# Mutating an antibody Fv against a bacterial DUF6957 family protein

The surface this antibody covered on its target, a bacterial DUF6957 family protein, was a patch of β-strands and their flanking loops. It offered aromatic side chains, charges of both signs and exposed backbone groups.

Target sequence: MSTPTEALNGLDLCVQEAADLVEREYGPGQRWCLVKHWTMLTVAGVGQPLLYAETVIHDSAGRFAQGEWVRTSPAVEPPANGLFRTRNTLYILNGPGAAASTTPQVVLSLH

Starting Fv: VH: EVQLVESGGGLVQPGGSLRLSCAASGFTFGDFFMHWVRQAPGKGLEWVARIDPKRGTTRYADSVKGRFTISADTSKNTAYLQMNSLRAEDTAVYYCARADFRLASSALPLDYWGQGTLVTVSS VL: DIQMTQSPSSLSASVGDRVTITCRASQDIGGDGGEALAWYQQKPGKAPKLLIYWGSTLQSGVPSRFSGSGSGTDFTLTISSLQPEDFATYYCQQIDVFPYTFGQGTKVEIK

Predicted structure:
């Protein structure tokens, strides 16, 4: 990333607490992913931010192992309260993170 | 021009070991997940393993977990498959293939395949 | 593991015919930006070649007579006007969750 960043704070949940929150608020069928070291990215021409997370803590669907990274599609609603929702996944943002503006080319190189 | 060239196949006895290589050129190696997919003679395709060459994270099919190790050397633009404790059912053509994570971070197709290298495990 | 079931196992058709091949997943494989399904063509003695990804996106360089459709668990590959060079075996693959399982294949023979 080559743009200024804004420091943010997420939630502080263990895997079981995240699972309980999702079941309570969204139901047992909701795919979810608990992540840390995350950045919300505003990309020119995209109306909602994307999420990049360096580290997956737990993915309910088994798409990512613990310790892998993720780069999402744009949020389907404005992110709030430590939550980032895509079309099929609720991302739960743990610990410190950031927000930054960037270019499509930088996004495509993140991993 | 994108190229993936597998090598290292051959005849090996059951219980033996073999190391396959996949030499890549014509693209930025660190921008792609590397996969191995195998095909037993007259049979369909079976996914074997994947590596992220930059982070070193790996995933394996249950049929090979504990026996095979996928690795990559980004300085040589090469992926490897170390196959230990080989069995007759491991006899197959082994293809390496790539998936472009610049396209997306998930649900990535295998957009280019090498021509394969034959491994025969014969008792 | 997600089982991928193709139908038919083989078919014979004439040049110019419309051919359809189906692929069924044992669970929903819908992704964030599109369906997590790819189609490959394999000719005898050759490596597989990507035709379609994300259910319906045509890979660059693939003839427009190939198309993909479907969502969720049910997917179709269509060849709108079969050509002699289309004699091959076709495979679907789910690319949603590990392990990335393939269908059994469909052999297309030209009469």
């Amino acid at each position: 990333m080559s743009t200024p960043t804004e420091a943010l704070n997420g939630l502080d949940l263990c895997v079981q607490e995240a699972a309980d929150l999702v079941e309570r608020e969204y139901g047992p069928g909701q795919r979810w992913c608990l992540v840390k070291h995350w950045t919300m990215l505003t990309v020119a021409g995209v109306g909602q931010p994307l999420l990049y997370a360096e580290t997956v803590i737990h993915d309910s669907a088994g798409r990512f192992a613990q310790g892998e990274w993720v780069r999402t599609s744009p949020a389907v609603e404005p992110p709030a309260n430590g939550l980032f929702r895509t079309r099929n996944t609720l991302y739960i943002l743990n610990g410190p993170g950031a927000a930054a503006s960037t270019t499509p080319q930088v996004v495509l190189s993140l991993h | 021009e994108v190229q993936l060239v597998e090598s290292g196949g051959g005849l090996v006895q059951p219980g033996g070991s073999l190391r396959l290589s996949c030499a890549a050129s014509g693209f930025t190696f660190g921008d792609f997940f590397m996969h191995w997919v195998r095909q037993a003679p007259g049979k369909g395709l079976e996914w074997v393993a994947r590596i992220d060459p930059k982070r070193g994270t790996t995933r394996y099919a249950d049929s090979v977990k504990g026996r095979f190790t996928i690795s990559a050397d980004t300085s040589k633009n090469t992926a490897y498959l170390q196959m230990n404790s080989l069995r007759a059912e491991d006899t197959a053509v082994y293809y390496c293939a790539r998936a472009d994570f610049r396209l997306a971070s998930s649900a990535l197709p295998l957009d280019y395949w090498g021509q394969g290298t034959l491994v025969t495990v014969s008792s | 593991d997600i089982q991928m079931t193709q139908s038919p196992s083989s078919l014979s058709a004439s040049v110019g015919d419309r051919v359809t091949i189906t692929c069924r997943a044992s669970q929903d494989i819908g992704g964030d930006g599109g369906e997590a399904l790819a189609w490959y063509q394999q000719k005898p003695g050759k490596a597989p070649k990507l035709l379609i990804y994300w259910g319906s996106t045509l890979q660059s360089g693939v003839p427009s007579r190939f198309s993909g459709s479907g969502s969720g668990t049910d997917f179709t590959l269509t060849i709108s006007s079969l050509q002699p060079e289309d004699f091959a075996t076709y495979y679907c693959q789910q690319i949603d969750v590990f392990p990335y399982t393939f269908g059994q294949g469909t052999k297309v023979e030209i009469k």

All structures and binding changes here were computed, and none was measured in the lab. Numbering runs sequentially along each chain, with no antibody scheme applied.

At the start, the heavy-chain loops H2 and H3 lay over the strand bearing target E68, W69 and R71. Light-chain loop L1 reached target T86 and N88, while L3 met target R31, A61 and R63. Each trial was built on and compared with the best design so far, called the reference.

## L1 and H3 along target R71 to P74

Trial 1 was light-chain G33->W, at an L1 glycine with no stable target contact. In this binder, the mutation was predicted to boost binding, and it entered the reference. The tryptophan rested against target S73 and P74, so the gain probably came from covering surface that glycine, having no side chain, could not reach.

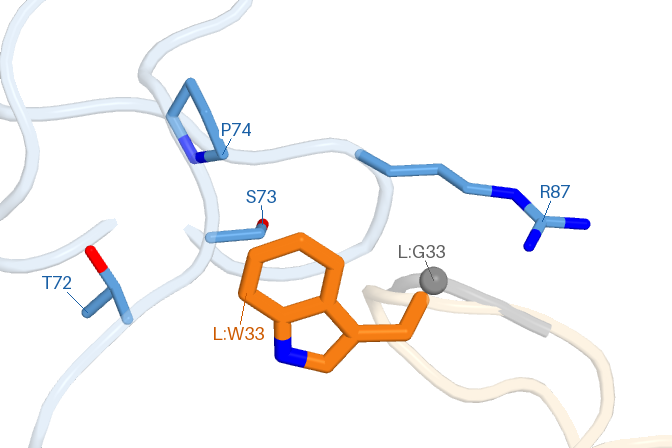
Light-chain G33->W beside target T72, S73, P74 and R87, with the old residue gray, the new side chain orange and the target residues blue. Throughout, dashed lines are the polar contacts of just the one model drawn; the description keeps to bonds found in a majority of the models.

Trial 2 made heavy-chain R102->N in H3, where the arginine leaned on target L108 and hydrogen-bonded to target R71 through its own backbone. As a result of the mutation, predicted affinity decreased, so arginine stayed. Asparagine kept the backbone bond but seemed too short and polar to cover the leucine. Light-chain W33 also lost target P74, although heavy-chain R59 gained contact with target A65.

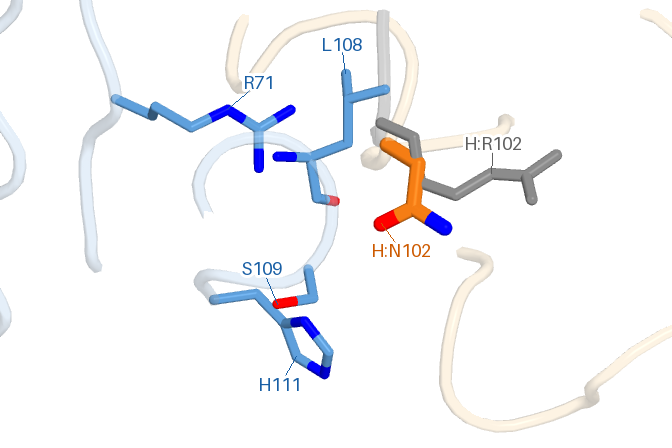
Heavy-chain R102->N with target R71, L108, S109 and H111.

## H1 near target W69 and H111, and L1 near target T86

Trial 3 tested heavy-chain G30->T, at an H1 position that only grazed target H111. No real effect on affinity was expected, and the reference was unchanged. The new residue hydrogen-bonded to target H111 through its backbone, which apparently added little at the rim of the site.

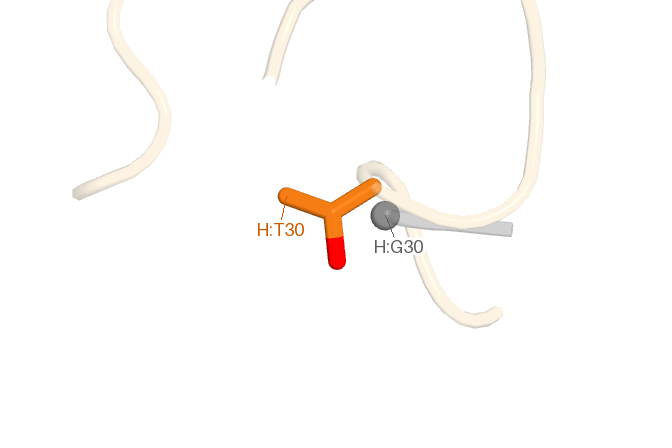
Heavy-chain G30->T, with no target residue near enough to draw.

Trial 4 was light-chain D32->F. This L1 aspartate sat against target S73 and hydrogen-bonded to target T86 and the backbone of target N88. In this binder, phenylalanine sharply reduced predicted binding and was dropped. The variant could not be placed reliably on the target, so its contacts were unknown. A bulky ring unable to make those hydrogen bonds was probably a poor match for the polar loop.

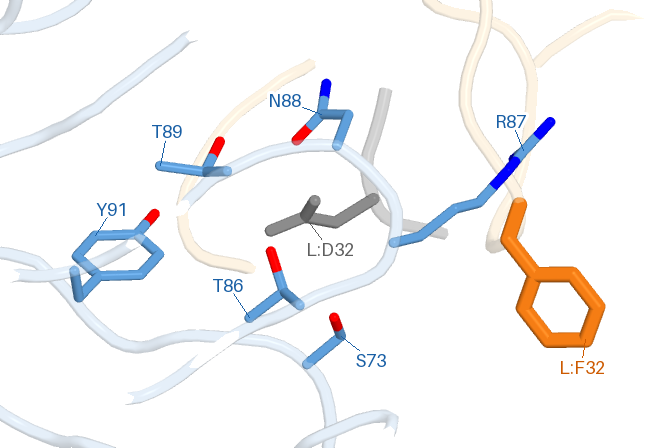
Light-chain D32->F, laid onto the earlier design's pose, with target S73, T86, R87, N88, T89 and Y91.

Trial 5 made heavy-chain F33->H, replacing an H1 ring that lay against target W69. As a result, computed affinity fell, and phenylalanine was retained. Histidine found no lasting contact, and the adjacent H2 loop suffered: heavy-chain D52, K54 and R55 lost interactions with target W69, H111 and Y52, respectively. Heavy-chain D52 also came close to the like charge of target E68. New hydrogen bonds from heavy-chain D31 to target H111 and from heavy-chain R59 to the backbone of target F64 did not compensate. The nonpolar ring may have both covered the tryptophan and helped position its neighbors.

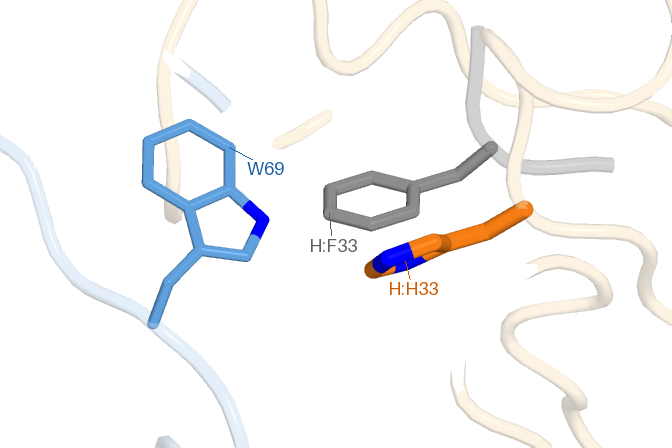
Heavy-chain F33->H next to target W69.

Trial 6, light-chain D32->H, again replaced the aspartate bonded to target T86 and N88. The predicted effect on affinity was strongly detrimental, and the reference stood. No trustworthy bound arrangement emerged. Histidine can form hydrogen bonds, so polarity alone seemed insufficient here, and aspartate's small size or negative charge probably mattered.

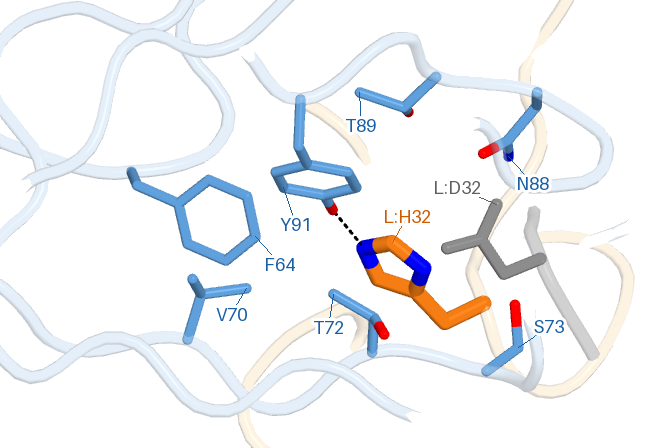
Light-chain D32->H with target F64, V70, T72, S73, N88, T89 and Y91.

Trial 7 put light-chain D32->P into the same site among target S73, T86 and N88. In this binder, proline reduced modelled binding, though less severely than the aromatic residues, and aspartate stayed. Proline merely brushed target S73, R87 and N88, while heavy-chain R59 picked up target A65. Its compact ring was perhaps easier to accommodate, but it could not replace the hydrogen bonds.

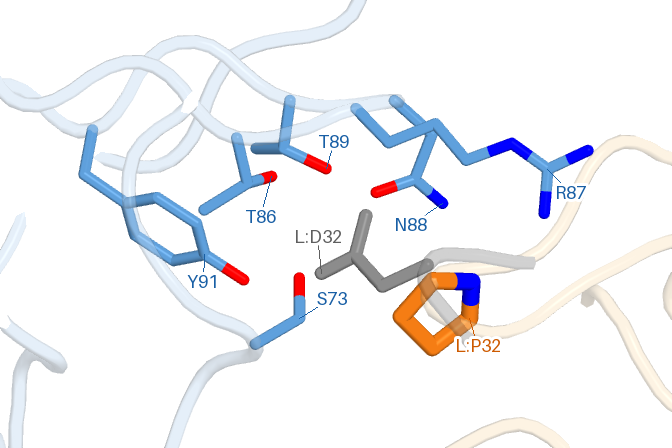
Light-chain D32->P with target S73, T86, R87, N88, T89 and Y91.

## The target's W69 strand and the neighboring L1 contacts

Trial 8 combined heavy-chain S105->L + light-chain W33->N. The H3 serine nestled against target W69, V70 and R71 and hydrogen-bonded to the backbone of that arginine, while the tryptophan covered target S73 and P74. As a result of the pair, predicted affinity dropped steeply, and neither mutation was kept. The modelled complex was too uncertain to read contacts from. Leucine lacks serine's hydroxyl and might have crowded the strand, while asparagine offers less surface than tryptophan, but their effects could not be separated.

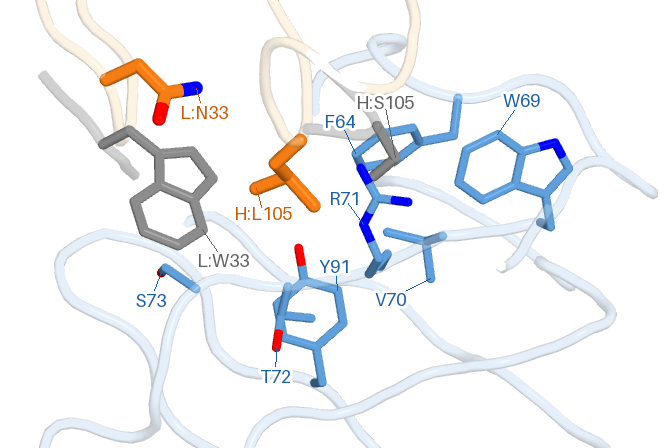
Heavy-chain S105->L + light-chain W33->N with target F64, W69, V70, R71, T72, S73 and Y91.

Trial 9 was heavy-chain F101->V in H3. The phenylalanine touched target W69 and H111, and its backbone hydrogen-bonded to target R71. The computed effect on affinity was beneficial, making this the new reference. Valine preserved all those contacts, while heavy-chain D31 gained a hydrogen bond to target H111 and heavy-chain K54 gained one to that residue's backbone. A smaller hydrophobic side chain may have let the end of the target chain settle closer to H1 and H2.

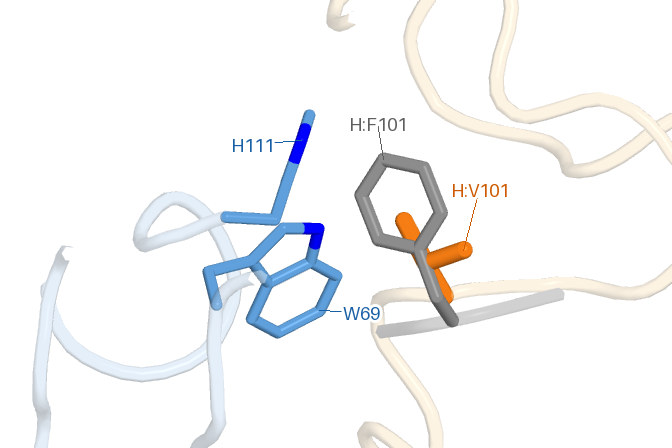
Heavy-chain F101->V beside target W69 and H111.

Trial 10 made light-chain G31->A, at an L1 glycine that skimmed target R87 and N88. In this binder, the mutation did not appreciably alter predicted binding and was not carried forward. Alanine made the same faint contacts, suggesting that there was room for a methyl group but little for it to do.

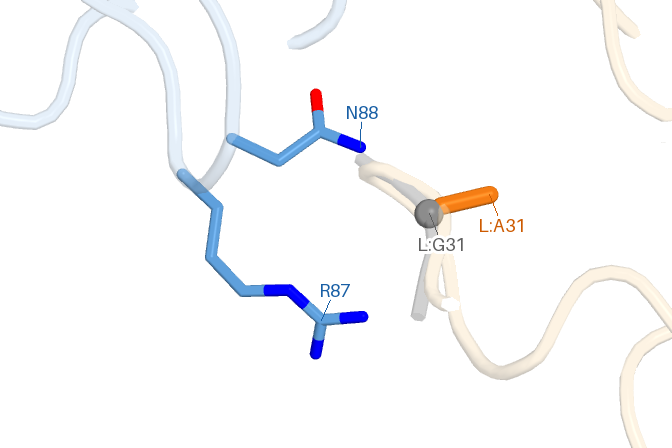
Light-chain G31->A near target R87 and N88.

Trial 11 paired heavy-chain R55->V + heavy-chain R102->M. The H2 arginine at 55 lay against target W69 and hydrogen-bonded to target Y52 and the backbone of target E54. The H3 arginine at 102 contacted target R71 and L108. As a result of these mutations, modelled affinity decreased greatly, and both arginines stayed. Methionine preserved the contacts at 102, whereas valine lost the hydrogen bonds at 55 and only grazed target G67 and W69. That made the short, nonpolar valine the likelier cause, although neither mutation was tried alone.

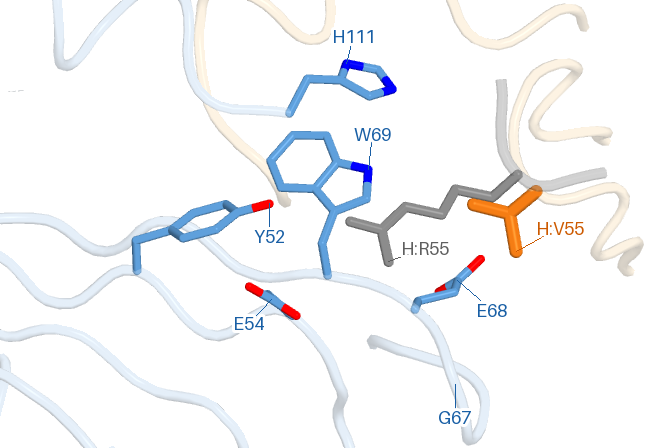
Heavy-chain R55->V with target Y52, E54, G67, E68, W69 and H111.

Trial 12 tested light-chain W33->Q, where the tryptophan's steady contact in the current reference was target S73. The expected effect on affinity was negligible, so tryptophan remained. Glutamine touched that serine only lightly. Together with trial 1, this suggested that the position benefited from a fairly long side chain but did not need an aromatic one.

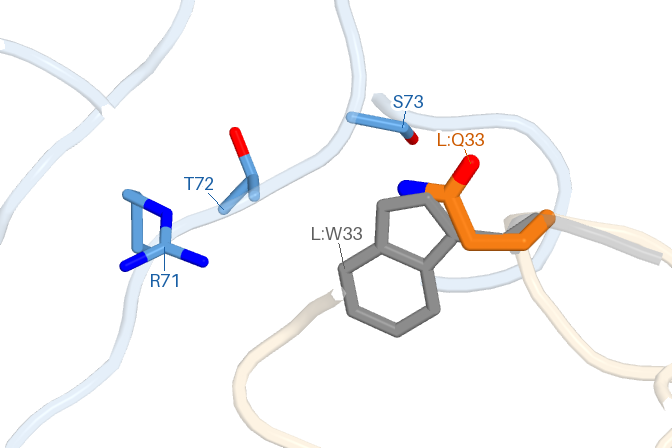
Light-chain W33->Q with target R71, T72 and S73.

## H1, L3 and H3 at the margins of the site

Trial 13 combined heavy-chain G30->T + light-chain Y100->L. The glycine was in marginal contact with target H111, and the L3 tyrosine had no consistent target partner. In this binder, the pair boosted predicted binding, and both mutations joined the reference. Threonine still only brushed target H111 and leucine made no stable contact, so the contacts did not explain the gain. The threonine alone had been neutral in trial 3, hinting at a role for the leucine. However, that was on an earlier reference, and the leucine was never tested by itself.

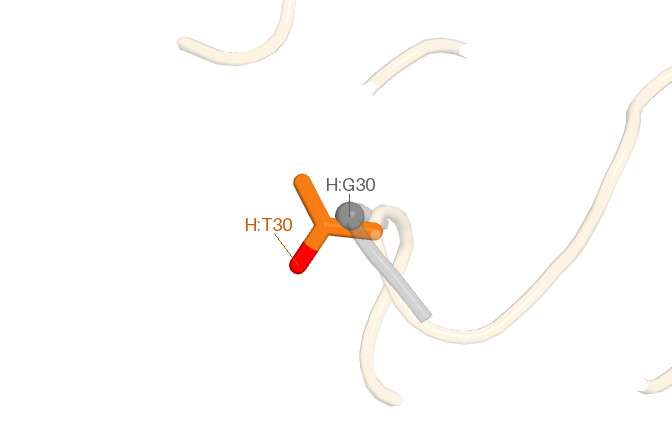
Heavy-chain G30->T, with no target residue within drawing distance.

Trial 14 was heavy-chain L108->I, at an H3 position without a steady target contact. Following the mutation, computed affinity held, and leucine was kept. Isoleucine did not engage the target either, consistent with a conservative swap outside the contact surface.

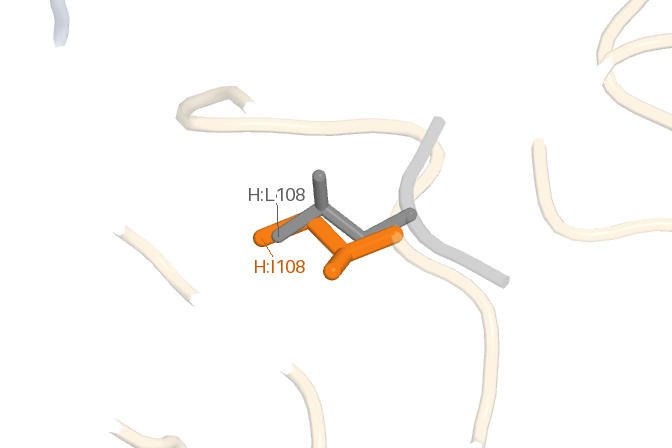
Heavy-chain L108->I, with no target residue close enough to show.

## The interface as a whole

The best design was the one from trial 13, carrying heavy-chain G30->T + heavy-chain F101->V + light-chain G33->W + light-chain Y100->L. It was predicted to bind far better than the starting Fv, and its interface was modelled with confidence.

Final Fv: VH: EVQLVESGGGLVQPGGSLRLSCAASGFTFTDFFMHWVRQAPGKGLEWVARIDPKRGTTRYADSVKGRFTISADTSKNTAYLQMNSLRAEDTAVYYCARADVRLASSALPLDYWGQGTLVTVSS VL: DIQMTQSPSSLSASVGDRVTITCRASQDIGGDWGEALAWYQQKPGKAPKLLIYWGSTLQSGVPSRFSGSGSGTDFTLTISSLQPEDFATYYCQQIDVFPLTFGQGTKVEIK

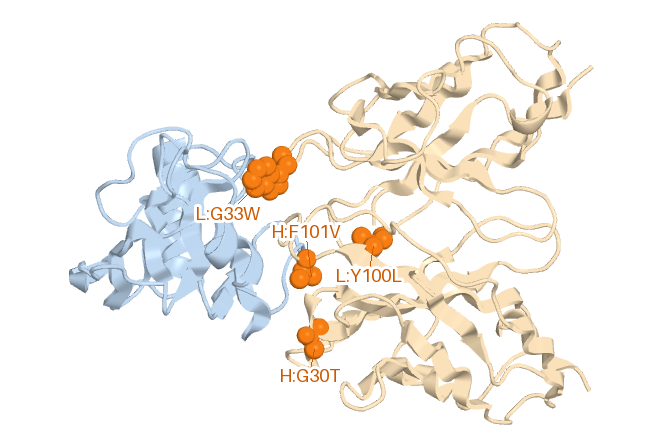
The whole final complex, with the target pale blue, the binder pale orange and the side chains that differ from the start as orange spheres.

The predictions favored a binder that surrounded target W69 with a nonpolar ring at heavy-chain 33, a compact hydrophobic residue at heavy-chain 101 and a hydrogen-bonding aspartate at heavy-chain 52. Heavy-chain R55 and S105 added hydrogen bonds to the target backbone and looked worth preserving, though each was changed only as part of a pair. Heavy-chain 102 appeared to need enough length to reach target L108.

In L1, the predictions favored aspartate at light-chain 32 for target T86 and N88, and a longer side chain such as tryptophan or glutamine at light-chain 33. Salt bridges from heavy-chain R50 to target E68, light-chain E35 to target R87 and light-chain D96 to target R31 were also present, but went untested.

The predicted liabilities were aromatic residues or proline at light-chain 32, histidine at heavy-chain 33 and asparagine at heavy-chain 102. Less certainly, the predictions also argued against trading the hydrogen-bonding side chains at heavy-chain 55 and 105 for aliphatic ones.